This site posed a mixed chemical problem: a patch of nonpolar side chains that favors greasy contact, ringed by acidic groups that favor positive charge or hydrogen bonds. It belongs to a DUF2442 domain-containing protein from Alphaproteobacteria, and the binder was a nanobody. Structures and outcomes alike were computed, not measured, so every statement about binding here is a prediction.

Target sequence: MIDVVKVLWVQPAGARRLRVRFSNGREGICDLSEMIGRDTPMLAPLADPGFFARAFVQMGTIAWPNGFDIDAIALHDEMLDAGRLEPALGGT

Starting nanobody: QVQLQESGGGLVQPGGSLRLSCAASGSTSSIYGMGWYRQPPGKQREWVATILRRGGTYYADSVKGRFAISRDNAKNTVYLQMNDLKPEDTAVYYCNALTLSSESWGQGTQVTVSS

Here is the predicted structure of the unmutated complex.
């Protein structure tokens, strides 16, 4: 049995940060500054805070209007390894 | 850590084709994409192509229609099919693996297009 992690919602949490909630109940803030600074043309629009804030959930991923997306598994595992995920609200 | 191993470079005549491979190993679950960059002689490294884990592909204008990037999910391996090669495609080609916080790079493979 394979559990597939999906993004449930995303909110801007700063010019280059997003608050993200996952289907496994975990939530946290990811900092995308390092990614946005890369020399990759499809990422250049994300450096504009107004465009960055237009992130949305599409089919369980985070996507931007220019077509760039980040799959939920990679995002979740990066955030987990960085100690950026908290248990879901509730339960305490 | 992610380790990357490129292969498939070589010497080819103009108009020819080569297929580069890059195998990723180690901690691969955080990789959201893999790509290729190249460094021509005496020039800065430049972006060539990227493939996202969900399958989206992106190309530099200079290679669109000639190069195709693809991925074997089961092997964590990315391929660059290079067709209609031109002398200006001569470069060291580097594979990279992308996470939100870092990039991992291979050691590069030489591609030489010469008549």
């Amino acid at each position: 049995m394979i559990d597939v992690v999906k993004v449930l919602w995303v909110q801007p949490a700063g010019a280059r940060r997003l608050r993200v909630r996952f289907s496994n109940g975990r939530e946290g803030i990811c900092d995308l500054s390092e990614m946005i600074g890369r020399d990759t043309p499809m990422l250049a629009p994300l450096a504009d805070p107004g465009f960055f804030a237009r992130a949305f959930v599409q089919m369980g991923t985070i996507a931007w209007p220019n077509g760039f997306d980040i799959d939920a598994i990679a995002l979740h595992d990066e955030m987990l390894d960085a100690g950026r995920l908290e248990p879901a609200l509730g339960g305490t | 850590q992610v380790q990357l191993q490129e292969s498939g470079g070589g010497l080819v005549q103009p108009g020819g084709s080569l297929r580069l491979s890059c195998a990723a190993s180690g901690s691969t679950s955080s990789i959201y994409g893999m790509g290729w960059y190249r460094q021509p002689p005496g020039k800065q490294r430049e972006w060539v192509a990227t493939i996202l884990r969900r399958g989206g592909t992106y190309y530099a204008d200079s290679v669109k229609g000639r190069f195709a990037i693809s991925r074997d999910n089961a092997k964590n391996t990315v391929y660059l099919q290079m067709n209609d090669l031109k002398p200006e495609d001569t470069a060291v080609y580097y594979c990279n693996a992308l996470t939100l916080s870092s990039e991992s790079w291979g050691q590069g493979t030489q591609v030489t297009v010469s008549s």

Residues were counted straight along each chain, not by an antibody numbering scheme. The target's nonpolar patch included Leu32, Met35, Met42, Phe68, Ile70 and Leu75. Around it lay the target's Asp69, Asp71, Asp77, Glu78 and Asp81, with Arg38 as a basic exception. The starting nanobody was the first template. It set Leu100 of CDR3 and Leu52 of CDR2 against the patch, while Arg53 of CDR2 paired with the target's Asp71.

The first trial carried p.Leu100Asp, in CDR3. It ranked far worse than the template in the prediction and was dropped. Leu100 had packed on the target's Leu32, Ile70, Leu75 and Glu78, and its backbone had hydrogen-bonded to Arg38. With Asp100 the model found no placement it could trust. A likely reason is that a negative charge suits neither the nonpolar residues nor nearby Glu78.

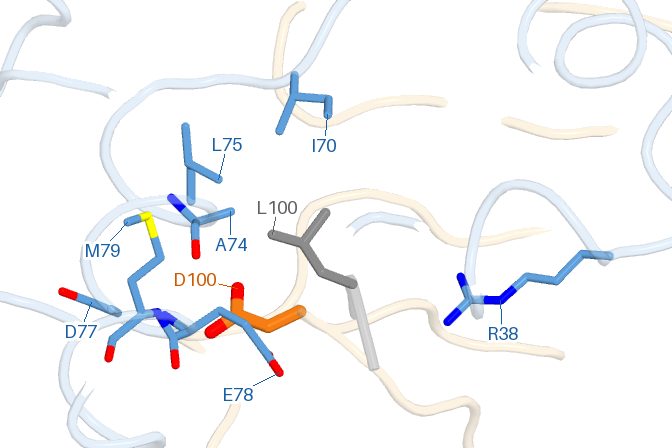
Close-up of p.Leu100Asp laid onto the earlier design's pose, with the old side chain gray, the new one orange and target residues including Ile70, Leu75 and Glu78 blue. Dashes in these pictures mark polar contacts in a single prediction; only those that persist from model to model count as bonds in the text.

The next trial tested p.Leu52Glu, in CDR2. It scored far below the template in the prediction, which stayed unchanged. Leu52 had packed on the target's Phe68; the Glu52 variant gave no reliable pose. Presumably a charged side chain was a poor partner for that nonpolar ring.

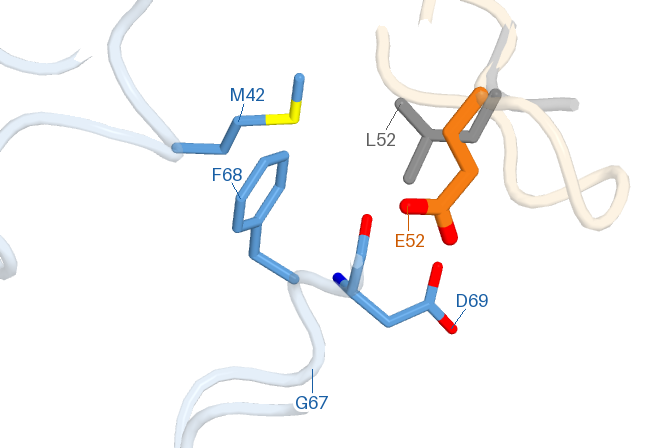
Close-up of p.Leu52Glu laid onto the earlier design's pose, with the target's Met42, Gly67, Phe68 and Asp69.

Another CDR2 mutation, p.Tyr58Gln, followed. It came out behind in the prediction, and the template kept Tyr58. That tyrosine had packed on the target's Met42 and hydrogen-bonded to the backbone of Gly67, whereas the glutamine version could not be placed with confidence. Glutamine is polar but has no aromatic ring, which may have weakened the modelled packing.

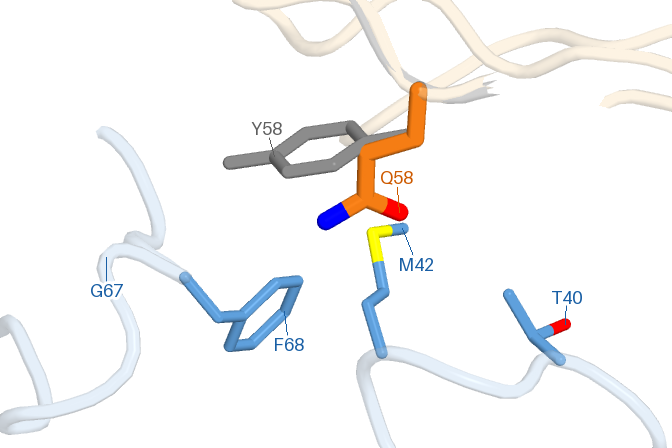
Close-up of p.Tyr58Gln laid onto the earlier design's pose, with the target's Thr40, Met42, Gly67 and Phe68.

Two mutations were then combined: p.Tyr32Leu in CDR1 and p.Leu52Val in CDR2. The pair ranked worse in the prediction and was not kept. Tyr32 had packed on the target's Met35 and Phe68 and hydrogen-bonded to Arg38, while Leu52 had packed on Phe68. No trustworthy arrangement emerged for the variant. Loss of the aromatic ring at 32 may have contributed, but the trial did not separate the two changes.

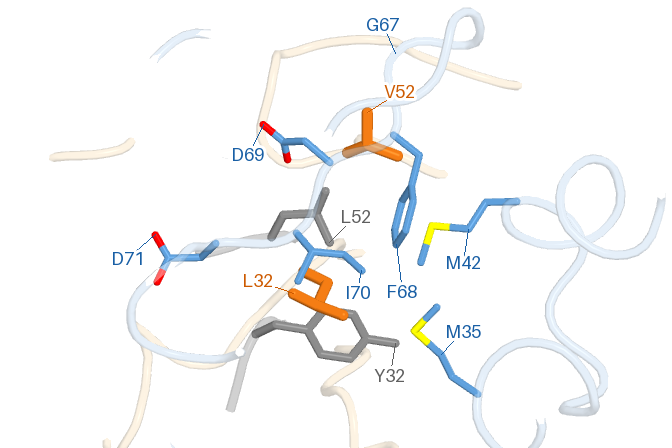
Close-up of p.Tyr32Leu and p.Leu52Val, with target residues including Met35, Met42, Phe68 and Ile70.

p.Leu52Gln was tried together with p.Ser102Phe, in CDR3. In the prediction the double mutant scored below the template, which was retained. It gave up Leu52's packing on the target's Phe68 and put a bulky ring where Ser102's backbone had hydrogen-bonded to Arg38. The new pose was uncertain. A polar amide replacing a nonpolar side chain beside Phe68 is one plausible cause.

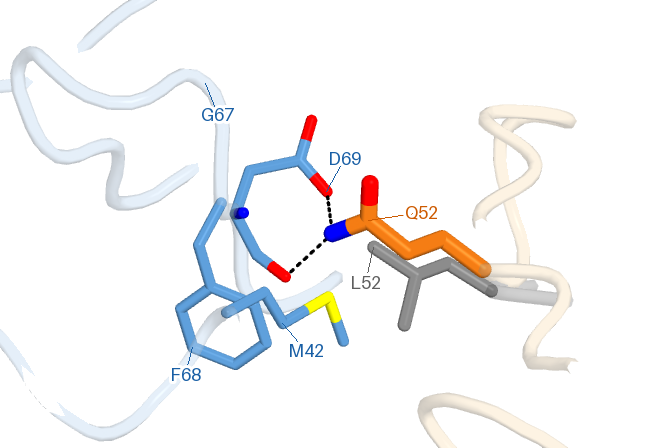
Close-up of p.Leu52Gln, with the target's Met42, Gly67, Phe68 and Asp69.

A triple mutant joined p.Tyr32Asp in CDR1 to p.Leu98Ile and p.Leu100Ser in CDR3. It ranked far lower in the prediction, and none of the three was carried forward. Tyr32 and Leu100 had covered much of the target's nonpolar patch; Leu98 had only grazed Arg38. The model was left without a dependable pose, perhaps because two nonpolar contacts had been exchanged for small, polar side chains.

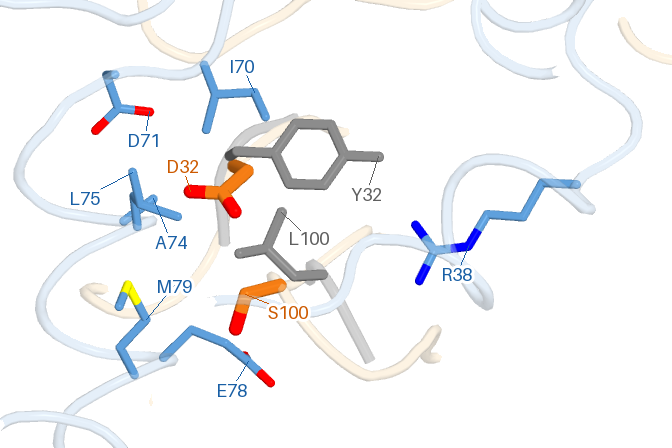
Close-up of p.Leu100Ser and p.Tyr32Asp laid onto the earlier design's pose, with target residues including Arg38, Ile70, Leu75 and Glu78.

Next came p.Tyr58Ile in CDR2 with p.Leu100Tyr in CDR3. The pair came out far behind in the prediction, so the template stood. Tyr58 had touched the target's Met42 and Gly67, and Leu100 had sat against Leu32, Ile70 and Leu75. Neither replacement could be positioned reliably. Tyrosine's greater size may have been hard to fit at 100, though the change at 58 could also have hurt.

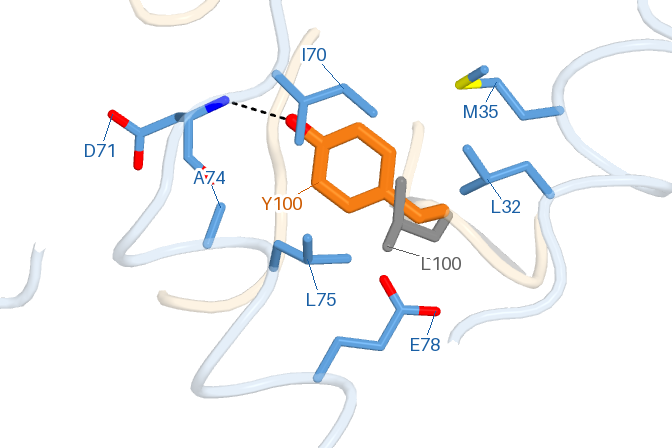
Close-up of p.Leu100Tyr, with target residues including Leu32, Ile70, Leu75 and Glu78.

In CDR1, p.Ser30Leu was paired with p.Ile31Val. The prediction put this variant level with the template, and the mutations were not adopted. Ser30 had hydrogen-bonded to the backbone of the target's Glu78 and packed on that residue; Leu30 packed on both Asp77 and Glu78. Position 31 made only slight contact with Ala74 either way. Ser29 lost its hydrogen bond to Asp77 as the backbone of Leu100 gained one to Glu78, so gains and losses may have offset each other.

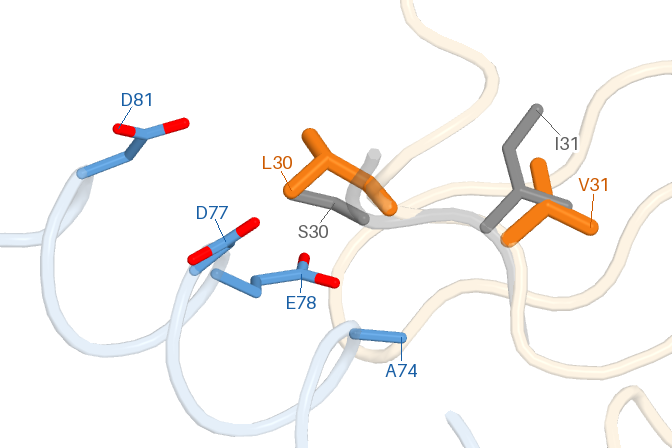
Close-up of p.Ser30Leu and p.Ile31Val, with the target's Ala74, Asp77, Glu78 and Asp81.

p.Thr99Gln and p.Leu100Lys changed neighboring CDR3 residues. Together they ranked far worse in the prediction and were discarded. Both original residues had made backbone hydrogen bonds to the target's Arg38, and Leu100 had also packed on the nonpolar patch. The variant's pose was not credible. Lysine's charge probably fitted poorly among the target's Leu32, Ile70 and Leu75.

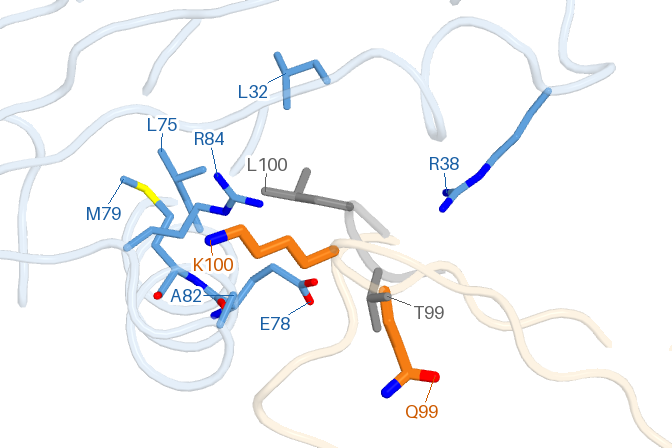
Close-up of p.Leu100Lys and p.Thr99Gln laid onto the earlier design's pose, with target residues including Leu32, Arg38, Leu75 and Glu78.

p.Glu103Met was tested alone in CDR3. It ranked better in the prediction and became part of the template. Both Glu103 and Met103 packed on the target's Arg38. Elsewhere, the binder's Trp47 gained packing on Thr40, but Tyr37 lost its hydrogen bond to the backbone of Asp39 and Leu100 lost its backbone bond to Arg38. These contacts do not explain the gain.

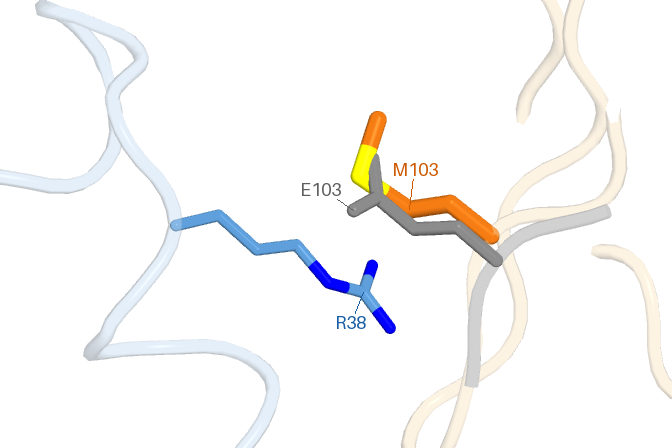
Close-up of p.Glu103Met, with the target's Arg38.

On this new template, p.Ser30Lys in CDR1 was combined with p.Leu100Val in CDR3. The double mutant came out ahead in the prediction, and both changes were carried forward. Lys30 packed on the target's Asp77, Glu78 and Asp81 and formed a salt bridge with Asp81. Val100 kept its packing on Leu32, Ile70 and Glu78, lost Leu75, and made a backbone hydrogen bond to Arg38. Tyr58 also gained a hydrogen bond to the backbone of Phe68. The positive charge facing acidic residues may have helped, but the two mutations were not tested apart.

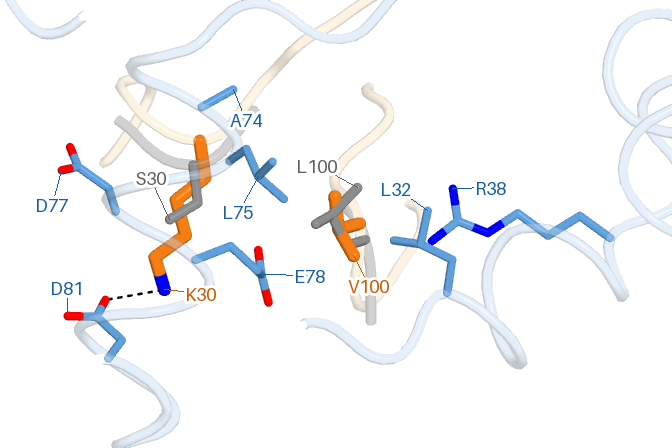
Close-up of p.Leu100Val and p.Ser30Lys, with target residues including Leu32, Arg38, Glu78 and Asp81.

Two more CDR3 mutations, p.Leu98Thr and p.Ser102Pro, were made together. They scored far below the template in the prediction and were left out. Leu98 had made only light contact with the target's Arg38 and Met42, while Ser102 had a backbone hydrogen bond to Arg38. The model did not resolve a convincing pose. Proline's rigidity may have disturbed the loop there.

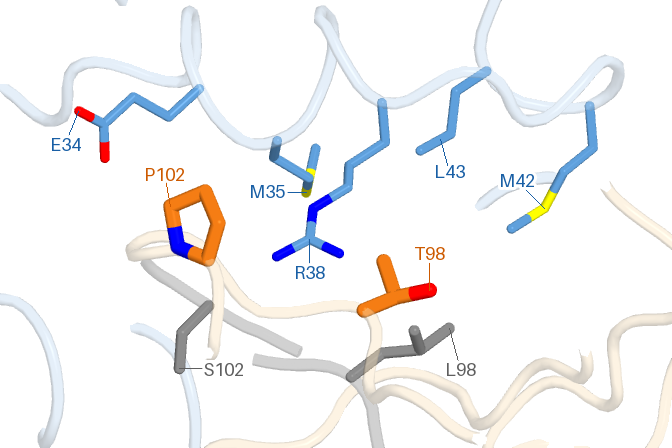
Close-up of p.Ser102Pro and p.Leu98Thr, with target residues including Glu34, Met35, Arg38 and Met42.

The following trial combined p.Arg54Leu in CDR2 with p.Val100Asn and p.Met103Gln in CDR3. It ranked far lower in the prediction, leaving the template intact. In that template Arg54 packed on the target's Thr61 and Asp69 and formed a salt bridge with Asp69; Val100 lay against the nonpolar patch, and Met103 packed on Arg38. The replacements had no secure placement. Polar asparagine at 100 was probably unfavorable, although the combined test cannot assign the loss.

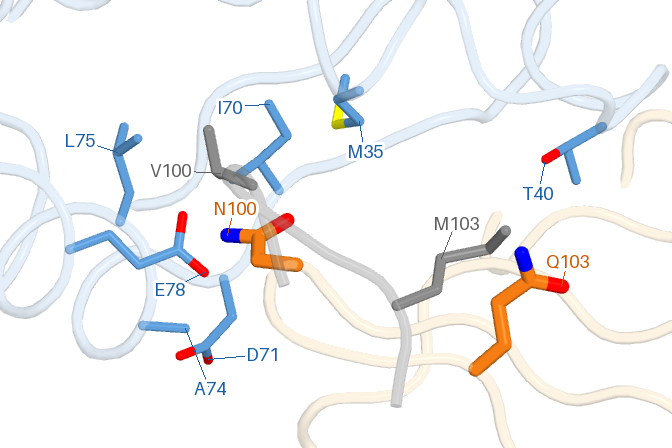
Close-up of p.Val100Asn and p.Met103Gln, with target residues including Met35, Ile70, Leu75 and Glu78.

p.Tyr32Phe in CDR1 was then joined by p.Arg54Thr and p.Tyr58Phe in CDR2. The triple mutant ranked higher in the prediction, and all three changes entered the template. Phe32 kept its packing on the target's Met35, Phe68 and Ile70 but lost the hydrogen bond to Arg38. Thr54 exchanged a salt bridge with Asp69 for a hydrogen bond, and still packed on it. Phe58 packed on Met42 and Gly67 without Tyr58's hydrogen bonds to the backbones of Gly67 and Phe68. Less polar aromatic rings may have suited the nonpolar surface better, though no single mutation can claim the gain.

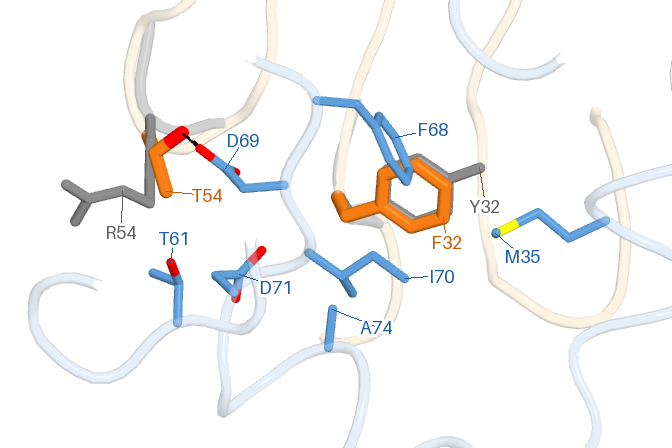
Close-up of p.Tyr32Phe and p.Arg54Thr, with target residues including Met35, Phe68, Asp69 and Ile70.

p.Arg53Tyr in CDR2 was paired with p.Val100Tyr in CDR3. The prediction placed the pair far behind the template, which did not change. Tyr53 still packed on the target's Asp71 but lost Arg53's salt bridge. Tyr100 touched Cys30, Leu32, Leu75, Glu78 and Met79, yet lost Ile70 and the backbone hydrogen bond to Arg38; Phe58 also lost Gly67. Losing the positive charge opposite Asp71 was one likely cost.

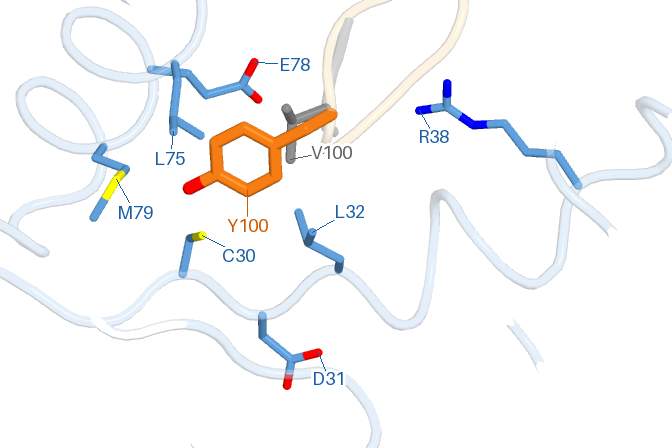
Close-up of p.Val100Tyr, with target residues including Cys30, Leu32, Leu75 and Met79.

In CDR2, p.Thr54Ser accompanied p.Phe58Leu. This variant ranked worse in the prediction, and neither mutation was retained. Ser54 kept the hydrogen bond to the target's Asp69 but not the packing. Leu58 still packed on Met42 but no longer on Gly67. Both side chains were smaller than those they replaced, which may account for the lost contact.

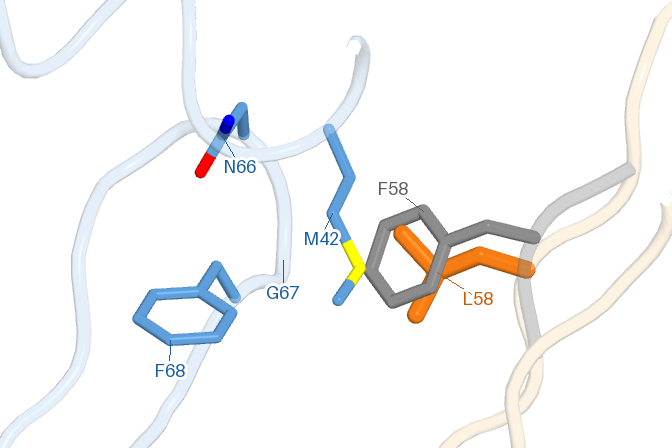
Close-up of p.Phe58Leu, with the target's Met42, Asn66, Gly67 and Phe68.

p.Ser29Asp in CDR1 was tested with p.Phe58Tyr in CDR2. It came out behind in the prediction, so the template kept Ser29 and Phe58. Ser29 had hydrogen-bonded to the target's Asp77; Asp29 instead put a like charge close to it. Tyr58 packed on Met42 and regained a hydrogen bond to the backbone of Gly67, and Ser101 gained packing on Glu78. Repulsion between the two aspartates may have outweighed those gains.

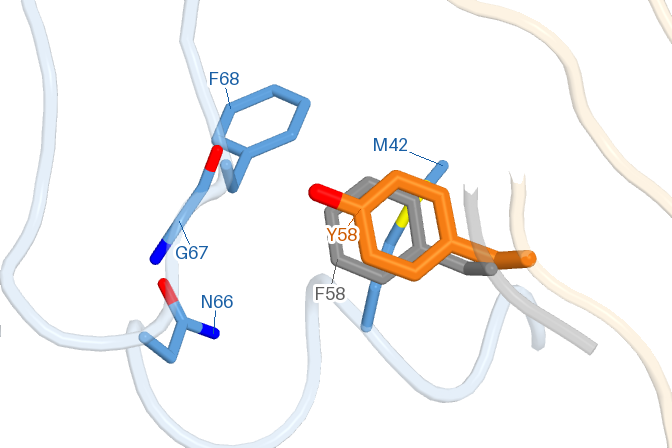
Close-up of p.Phe58Tyr, with the target's Met42, Asn66, Gly67 and Phe68.

p.Met103Asp was made alone in CDR3. It scored on a par with the template in the prediction, and Met103 was kept. Both side chains packed on the target's Arg38. That unchanged contact fits the tie, but an acidic group beside Arg38 brought no predicted advantage.

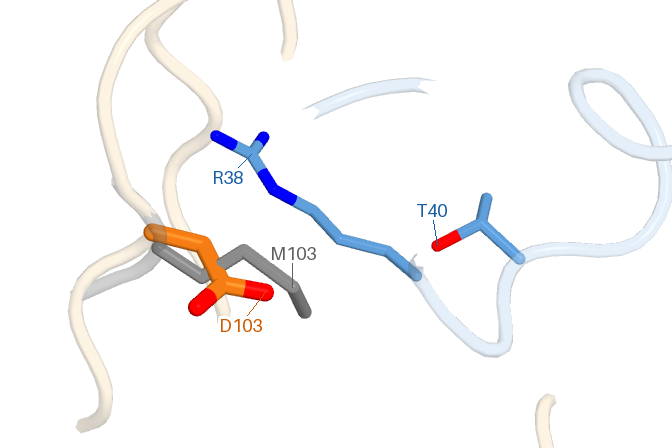
Close-up of p.Met103Asp, with the target's Arg38 and Thr40.

p.Ile31Phe in CDR1, p.Leu52Ile in CDR2 and p.Ser101Gly in CDR3 were tried together. The triple mutant ranked far worse in the prediction and was not adopted. Phe31, like Ile31, made only slight contact with the target's Asp71 and Ala74. Ile52 kept packing on Phe68 and Asp69 but lost Met42. Gly101 lost Ser101's hydrogen bond to Glu78, as expected of a residue without a polar side chain. How much each change cost remained unresolved.

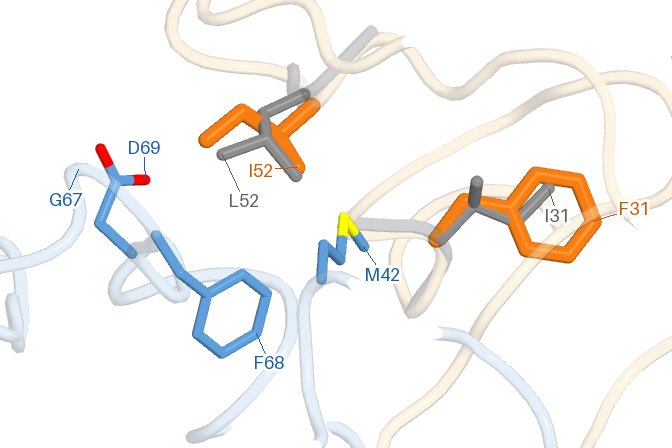
Close-up of p.Leu52Ile and p.Ile31Phe, with the target's Met42, Gly67, Phe68 and Asp69.

The overall best was therefore the template that had taken in p.Glu103Met, then p.Ser30Lys with p.Leu100Val, then p.Tyr32Phe with p.Arg54Thr and p.Tyr58Phe. It ranked far better than the starting nanobody in the prediction, with a confidently modelled interface.

Best design: QVQLQESGGGLVQPGGSLRLSCAASGSTSKIFGMGWYRQPPGKQREWVATILRTGGTFYADSVKGRFAISRDNAKNTVYLQMNDLKPEDTAVYYCNALTVSSMSWGQGTQVTVSS

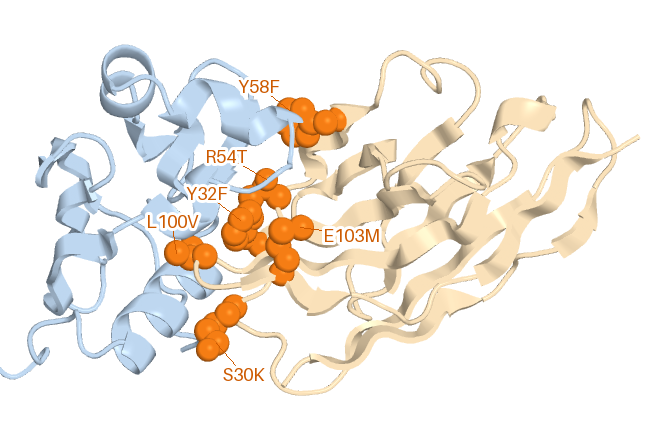
The whole final complex, with the target pale blue, the binder pale orange and the side chains that differ from the start shown as orange spheres.

For this target, the predictions favored a nonpolar core with selected polar contacts around it. Binder position 100 needed a mid-sized aliphatic side chain: leucine and valine both served, while every variant with an acidic, basic, small polar or tyrosine side chain there fared far worse, sometimes alongside other changes. Leucine was the best choice tried at 52; glutamate failed on its own, and the other substitutions lost ground only in combinations. Aromatic residues were favored at 32 and 58, with phenylalanine present at both in the best design, though its advantage over tyrosine was never isolated.

Around the core, the predictions favored Lys30 near the target's Asp77, Glu78 and Asp81, and Arg53 opposite Asp71, but both positions were changed only alongside others. Ser29 and Thr54 offered hydrogen bonds to Asp77 and Asp69, and an added acid at 29 was best avoided. Ser101 was worth keeping for its bond to Glu78, and Thr99 and Ser102 for their backbone bonds to Arg38, again with the doubt that comes from combined tests. Position 103 was more tolerant: methionine ranked above glutamate but level with aspartate, so charge alone did not explain its preference. The main things to avoid were charge within the nonpolar patch, oversized side chains at 100 and extra negative charge facing the target's acidic rim.